# A helical minibinder for a Polypedilum vanderplanki fatty-acid binding protein

The surface the binder covers is built from a helical stretch of the target, the loops beside it and a few strand residues. It is rich in leucine and isoleucine, with polar and charged groups scattered among them. The target is a lipocalin/cytosolic fatty-acid binding domain-containing protein from Polypedilum vanderplanki.

Target sequence: MEKFCNKQYKQISRDEFYDEYLKGLGYNYLIRKIATNLFITSKLSKINDEEFKIETSTLLSSQALTFKIGKEIENFTIEGRKVKSTFTIDDNKLIEKQIEGDKKVTIVRKFHDSELIIDLSVNGITTRLKNILIK

Starting binder, 80 residues: EEEEEERRKFIFRVAKQFLLEYIEEILEMIEEDGDEEEDIDEIYDGLDEFFKIFARNHPDDAERLENEVYEEFYERLRSR

A model of the two together, with the target as the first chain:
């Protein structure tokens, strides 16, 4: 995981299920329309031996979260949801499990040398976001 | 300072443009499907949700954006 730190990845595409995923999160038409037009830049950093930081930004908003692997933490997502997040690592995958009331969201960030593939899941709906290395 | 101000102006303009485009799309759907009150309620709900998110990220500009967008929304409702 460390070899993927301090690199910026910019979202370039989303699959056909992205709107349905956003509906599953409970977002109205306006928020889904805006989200579909705003692409996210992501960066993972290692802060110290125990902590990582994930930074995300769009044209209109940004968010950063410092976390320890396996430790639940409160998170305020870039799209404005208050959740409890737990991160685990499986090889080149950073797996985030979010709990928001009775909703459970899974985010799998699969890091590669020149791309980042993000799979987002809620209520049995999975959408895939493709990102490329820009720095 | 001028660079930060210009960035704030740009973000404000982009956000306003997105919201006005959203309003136009809903109003066009009302024209096609007839005059339905629940479609207007969806516009209000969407705007309220957006302004909560925007205010978290841009607290100094949120009230002005909200006022300008609702003013234009009300004008478009009156002209229907």
């Amino acid at each position: 995981m460390e070899k993927f730190c301090n690199k910026q990845y910019k979202q370039i595409s989303r699959d056909e299920f992205y709107d349905e995923y956003l509906k599953g999160l409970g977002y109205n038409y306006l928020i889904r329309k805006i989200a579909t037009n705003l692409f996210i830049t992501s960066k993972l950093s290692k802060i110290n031996d125990e902590e990582f930081k994930i930074e995300t930004s769009t044209l209109l908003s940004s968010q950063a979260l410092t976390f320890k692997i396996g430790k639940e933490i409160e998170n305020f997502t870039i799209e404005g949801r208050k959740v409890k997040s737990t991160f685990t690592i499986d090889d080149n995958k950073l797996i985030e499990k979010q709990i928001e009331g009775d909703k459970k969201v899974t985010i799998v960030r699969k890091f590669h040398d020149s791309e980042l593939i993000i799979d987002l899941s809620v209520n049995g709906i999975t959408t895939r976001l493709k990102n490329i290395l820009i720095k | 300072e001028e660079e930060e101000e210009e960035r704030r102006k740009f973000i404000f303009r982009v956000a306003k443009q997105f919201l006005l485009e959203y309003i136009e799309e809903i109003l066009e759907m009302i024209e096609e499907d007839g005059d339905e009150e629940e479609d207007i309620d969806e516009i209000y709900d969407g705007l309220d949700e957006f302004f909560k998110i925007f205010a978290r990220n841009h607290p100094d500009d949120a009230e002005r954006l909200e006022n300008e967008v609702y003013e234009e929304f009300y004008e478009r409702l009156r002209s229907r």

Every structure here is a model, and every verdict on binding comes from a computed assessment of the interface, with nothing measured. Each candidate makes one swap in the incumbent, the best design so far, and is compared with it. The starting design has no reliably modelled position on the target.

## 1. Glutamate in place of Asp48

This swap in the binder's second helix leaves predicted affinity about the same. Glu48 keeps the negative charge on a longer side chain and makes no lasting contact with the target. The starting design remains the incumbent.

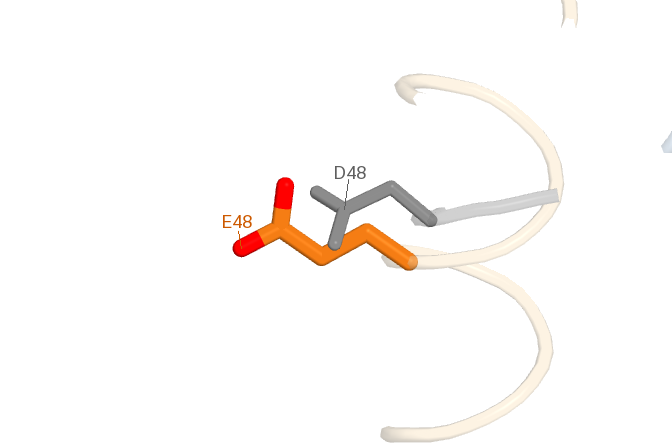
Glutamate in place of Asp48, with no target residue near enough to draw; close-ups show the old side chain in gray, the new in orange and target residues in blue. These views use one predicted model apiece and draw its polar contacts as dashes; the text goes by what most predictions agree on, which may be fewer bonds.

## 2. Tyrosine in place of Phe50

Computed binding goes down with this second-helix swap, and it is dropped. Tyrosine adds a hydroxyl to the ring, but neither version docks convincingly, so there are no dependable contacts to explain the loss.

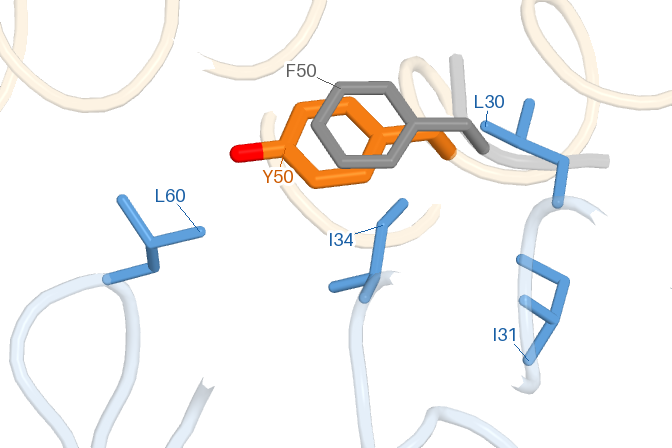
Tyrosine in place of Phe50, with the target's Leu30, Ile31, Ile34 and Leu60.

## 3. Arginine in place of Ala55

A long, positive side chain at this point on the second helix makes no real difference to predicted binding. The binder's placement is as uncertain as before, and Ala55 stays.

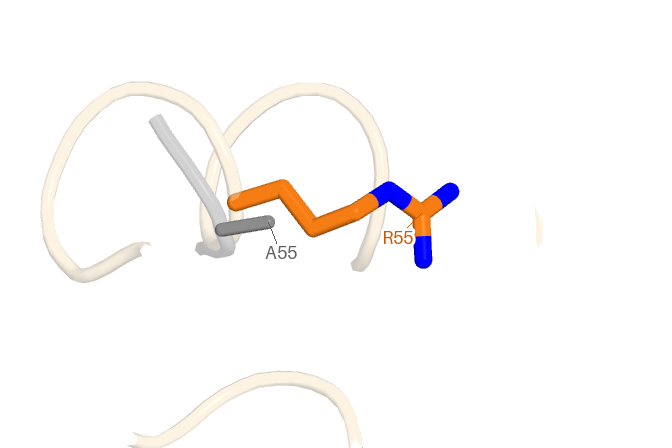
Arginine in place of Ala55, with no target residue in drawing range.

## 4. Glutamine in place of Gly46

The swap is predicted to strengthen binding greatly. With glycine in the second helix there is no settled pose; Gln46 lies against the target's Asn28 and Leu30 and hydrogen bonds to the Leu30 backbone. Glutamine favors a helix more than glycine does, and its amide can reach out to main-chain groups, so it may both steady and anchor the binder. This candidate becomes the incumbent.

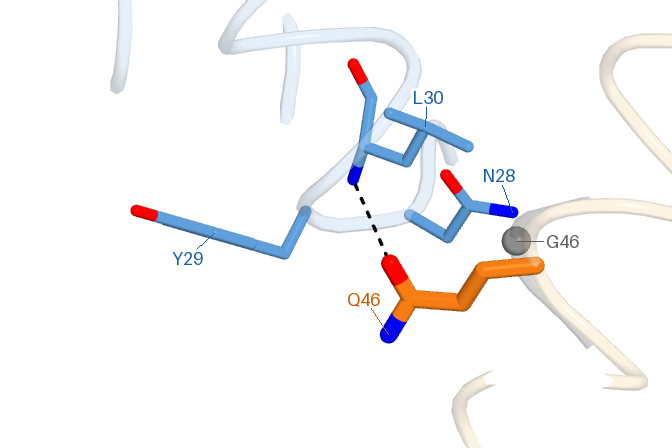
Glutamine in place of Gly46, with the target's Asn28, Tyr29 and Leu30.

## 5. Tyrosine in place of His58

Predicted affinity is lower after this swap in a binder loop. His58 hydrogen bonds to the backbone of the target's Leu60. Tyrosine keeps that bond and also rests against Leu60, while the binder's Arg56 gains a hydrogen bond to the target's Gly80 backbone. These additions do not account for the decline, a reminder that a busier interface need not fare better. His58 is retained.

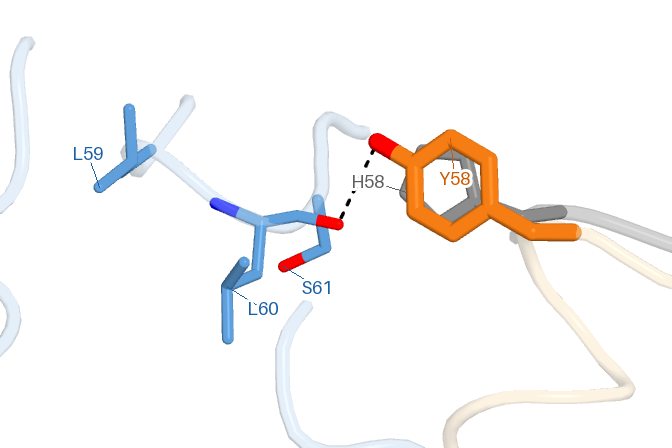
Tyrosine in place of His58, with the target's Leu59, Leu60 and Ser61.

## 6. Phenylalanine in place of Tyr22

Computed binding goes up when this first-helix ring loses its hydroxyl. Both rings sit against the target's Tyr29 and Leu30, and a wholly nonpolar one plausibly suits that greasy patch better.

The interface also shifts elsewhere. The binder's Ile11 meets the target's Leu59, and Gln46 adds a hydrogen bond to the Tyr29 backbone, though the binder's Phe18 loses touch with Leu60. Some of the gain may come from this reseating. Phe22 joins Gln46 in the incumbent.

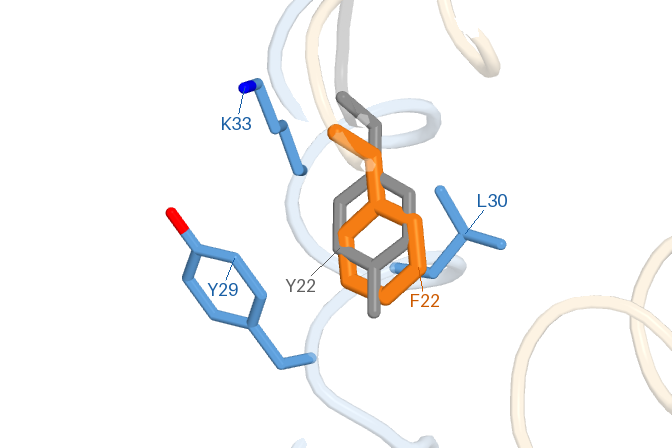
Phenylalanine in place of Tyr22, with the target's Tyr29, Leu30 and Lys33.

## 7. Valine in place of Ile11

Trimming this first-helix side chain leaves computed binding essentially level. Valine touches the target's Leu59 as isoleucine does, so the extra carbon seems dispensable. The incumbent keeps Ile11.

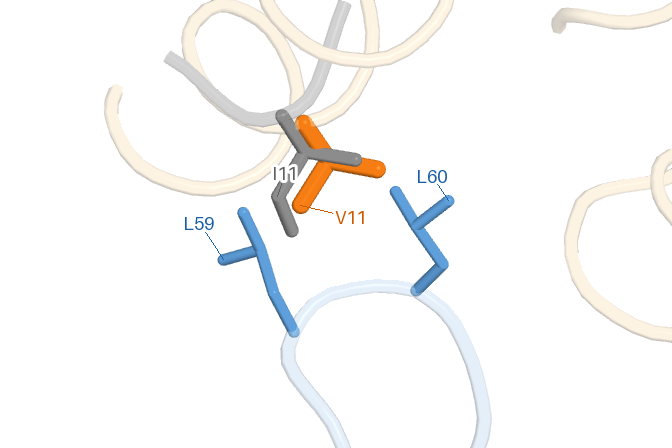
Valine in place of Ile11, with the target's Leu59 and Leu60.

## 8. Serine in place of Gln46

Predicted affinity is far lower with serine. It still touches the target's Leu30, but loses glutamine's contact with Asn28 and the hydrogen bonds to the Tyr29 and Leu30 backbone. In the binder's first helix, Ile11 also comes off Leu59 and Glu25 off Tyr29. Serine is polar but probably too short to make the anchoring bonds, and the swap is discarded.

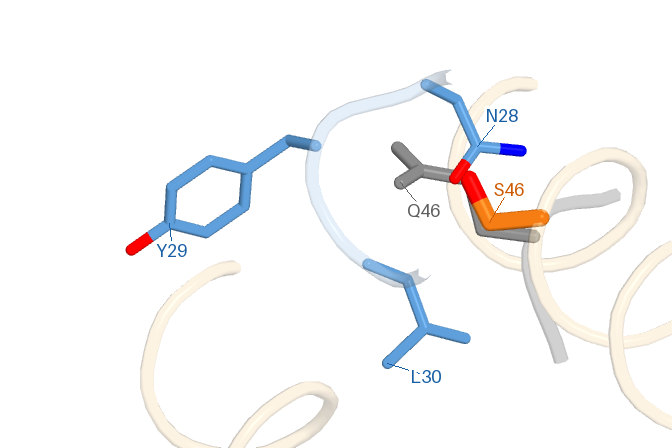
Serine in place of Gln46, with the target's Asn28, Tyr29 and Leu30.

## 9. Threonine in place of Gln46

This swap is predicted to weaken binding sharply. Glutamine's hold on the target's Asn28 to Leu30 segment gives way to a complex with no dependable pose. Threonine is short like serine, and its branch near the backbone is awkward in a helix; either could contribute. Gln46 stays.

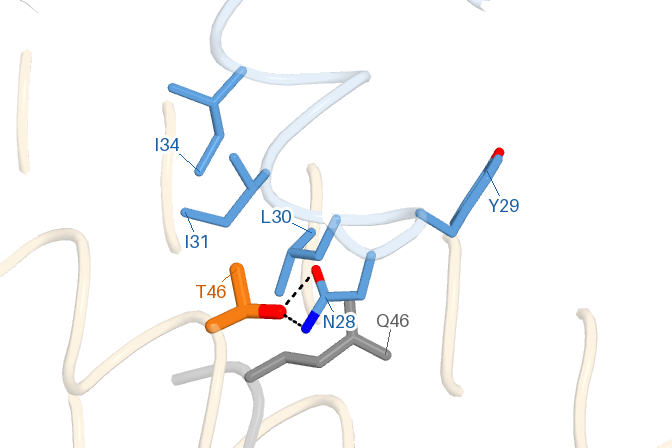
Threonine in place of Gln46, with the target's Asn28, Tyr29, Leu30, Ile31 and Ile34.

## 10. Isoleucine in place of Phe18

Computed binding falls a long way with this first-helix swap. Phe18 spans the target's Ile34, Asn37 and Leu38, whereas isoleucine keeps Ile34 and otherwise touches Lys33. The binder's Glu21 gains a salt bridge with Lys33, but its Asn57 loses a hydrogen bond to the target's Ser62 backbone. Hydrophobicity alone appears insufficient here, and the ring's breadth probably matters. The incumbent is unchanged.

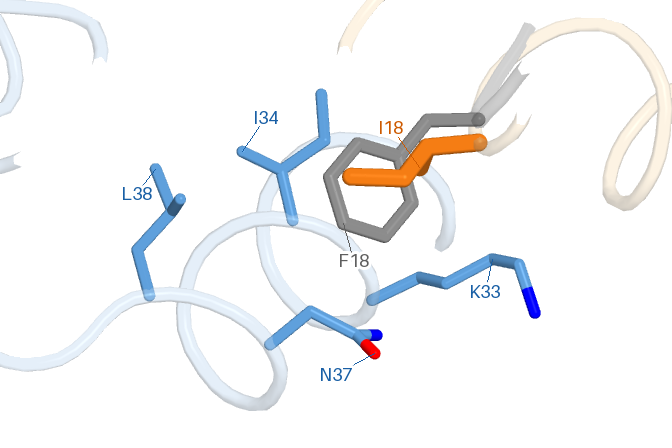
Isoleucine in place of Phe18, with the target's Lys33, Ile34, Asn37 and Leu38.

## 11. Valine in place of Gln46

With valine, predicted affinity is much lower. The binder no longer docks reliably, and the side chain has nothing to replace glutamine's hydrogen bonds to the target backbone. Glycine, serine, threonine and valine all lack glutamine's reach and amide, and all are poorer helix formers, so these variants cannot separate the explanations. Gln46 is kept.

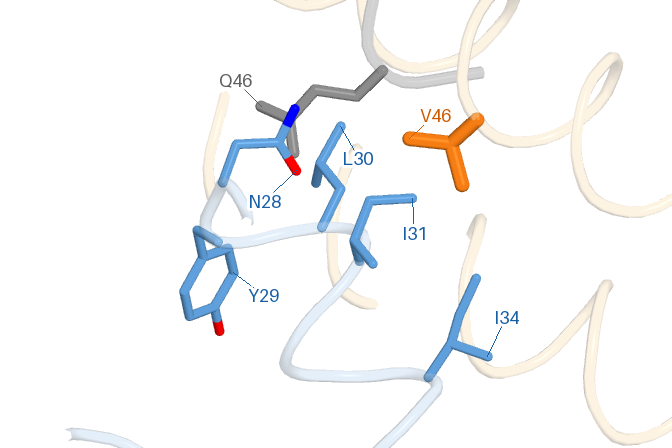
Valine in place of Gln46, with the target's Asn28, Tyr29, Leu30, Ile31 and Ile34.

## 12. Phenylalanine in place of Ile53

Predicted binding holds roughly steady after this second-helix swap. Isoleucine leans on the target's Ile31, while the ring instead meets Leu60, Ser61 and Glu79. The binder's Asn57 loses its hydrogen bond to the Ser62 backbone, so gains and losses may cancel. Ile53 remains.

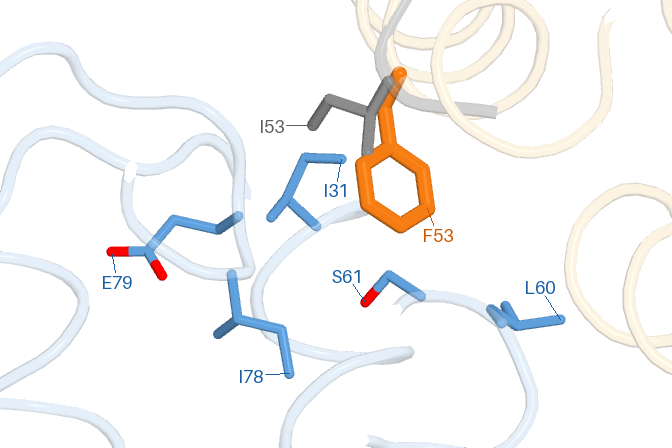
Phenylalanine in place of Ile53, with the target's Ile31, Leu60, Ser61, Ile78 and Glu79.

## 13. Serine in place of Glu49

The swap is predicted to strengthen binding. Glu49, about a helical turn from Gln46, only grazes the target's Asn28, whereas serine hydrogen bonds to it. The binder's Ile53 also picks up the target's Ile78. A small, neutral hydroxyl seems to fit this spot better than a long, charged side chain, and may let the helix settle closer. The new incumbent carries Ser49 along with Phe22 and Gln46.

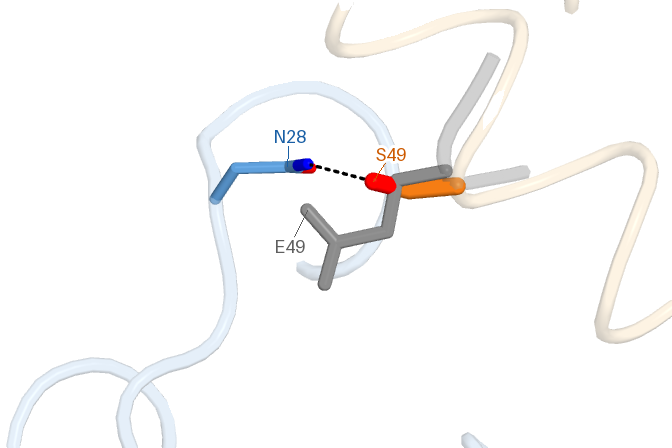
Serine in place of Glu49, with the target's Asn28.

## 14. Threonine in place of Phe12

Computed binding goes down with threonine at this first-helix position. Neither residue touches the target consistently, yet the binder's Phe50 loses its contact with the target's Leu60. The effect looks indirect: Phe12 may support the binder's own fold and so help position the interface. The swap is not adopted.

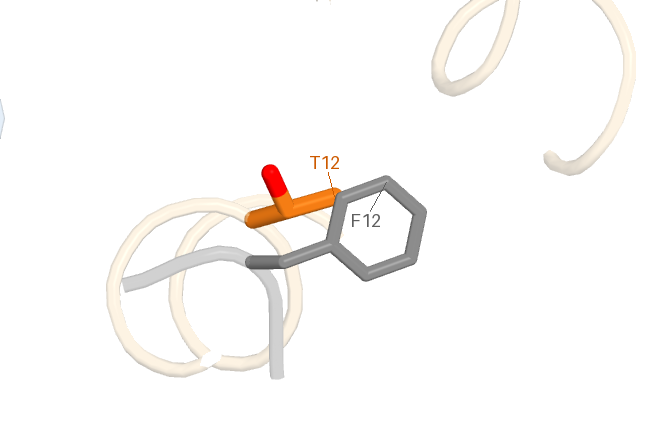
Threonine in place of Phe12, with no target residue close enough to show.

## 15. Aspartate in place of Glu31

Shortening this acidic side chain has little effect on predicted affinity. It lies in the first helix and has no persistent target contact in either form. The incumbent stands.

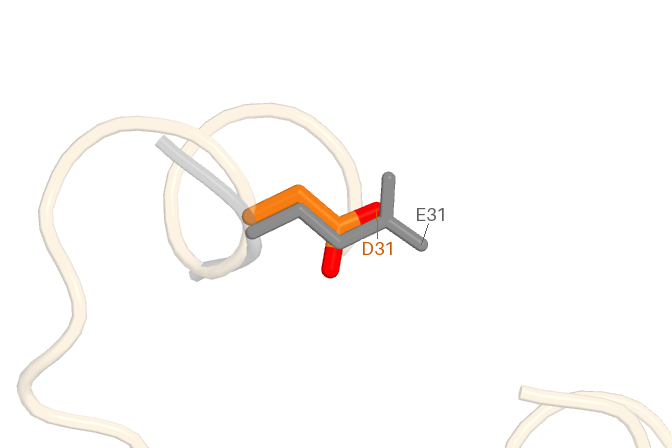
Aspartate in place of Glu31, with no target residue near enough to draw.

## 16. Histidine in place of Arg56

This second-helix swap is predicted to weaken binding. Arginine lies against the target's Gly80, while histidine touches Phe76 instead. The binder's Ile53 also lets go of the target's Ile78 and Glu79, and Asn57 loses its hydrogen bond to the Ser62 backbone. The shorter, stiffer residue appears to unsettle this end of the helix, so Arg56 stays.

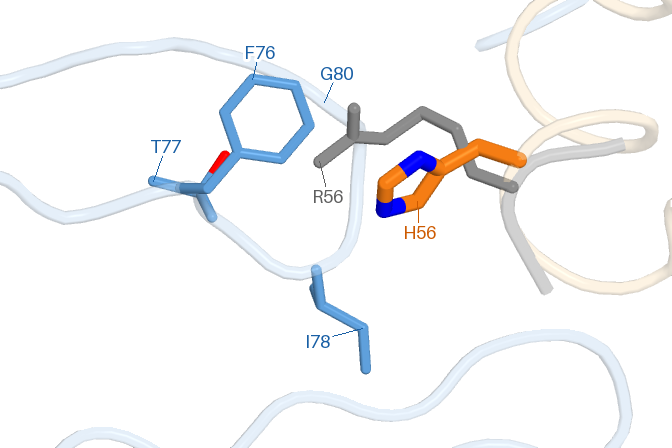
Histidine in place of Arg56, with the target's Phe76, Thr77, Ile78 and Gly80.

## 17. Arginine in place of Glu32

Reversing the charge at this first-helix position leaves computed binding much as it is. Neither side chain engages the target in a sustained way, which probably explains the indifference. Glu32 is retained.

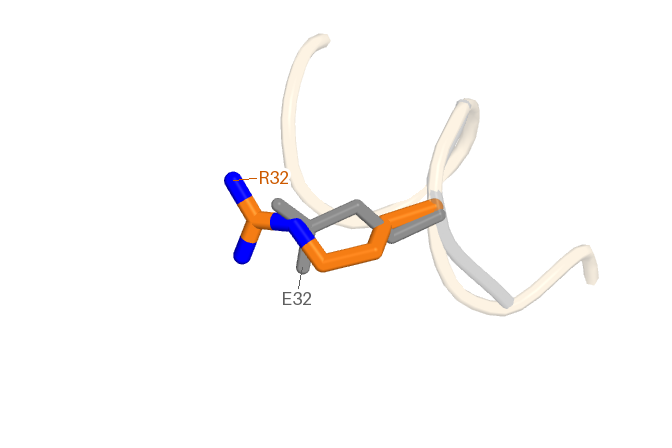
Arginine in place of Glu32, with no target residue in drawing range.

## What this target wants from a binder

The best design overall is candidate 13, with glutamine in place of Gly46, phenylalanine in place of Tyr22 and serine in place of Glu49. Its predicted affinity is far higher than that of the start, and its interface is modelled with confidence.

Final binder: EEEEEERRKFIFRVAKQFLLEFIEEILEMIEEDGDEEEDIDEIYDQLDSFFKIFARNHPDDAERLENEVYEEFYERLRSR

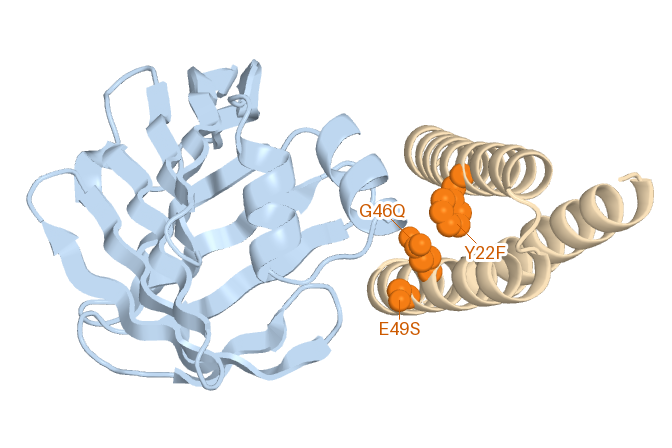
The whole final complex, with the target in pale blue, the binder in pale orange and the side chains that differ from the start as orange spheres.

Above all, the predictions favor glutamine at binder position 46, hydrogen bonding to the backbone of the target's Tyr29 and Leu30. Beside it they favor a small hydroxyl at 49 to bond with Asn28.

Along the first helix, the models prefer phenylalanine at 18, covering the target's Ile34, Asn37, Leu38 and Leu60, and at 22, against Tyr29 and Leu30. The binder's Phe10, Ile11 and Val14 gather around the target's Leu59, with valine tolerated at 11. Binder Leu19 meets Leu30, and binder Glu25 bonds to Tyr29 and pairs with Lys33, although neither position is varied.

On the second helix, Phe50 covers the target's Ile31, Ile34 and Leu60, and position 53 accepts either isoleucine or phenylalanine. Arginine is favored at 56, against Gly80. The binder's Asn57 and His58 hold the target backbone at Ser62 and Leu60 respectively.

The predictions argue against short side chains at 46, isoleucine at 18, histidine at 56 and tyrosine at 22, 50 or 58. They also favor keeping Phe12, although it lies outside the interface. The swaps tried at 31, 32, 48 and 55 offer no predicted gain, though the last two are judged only in a binder that has no settled pose.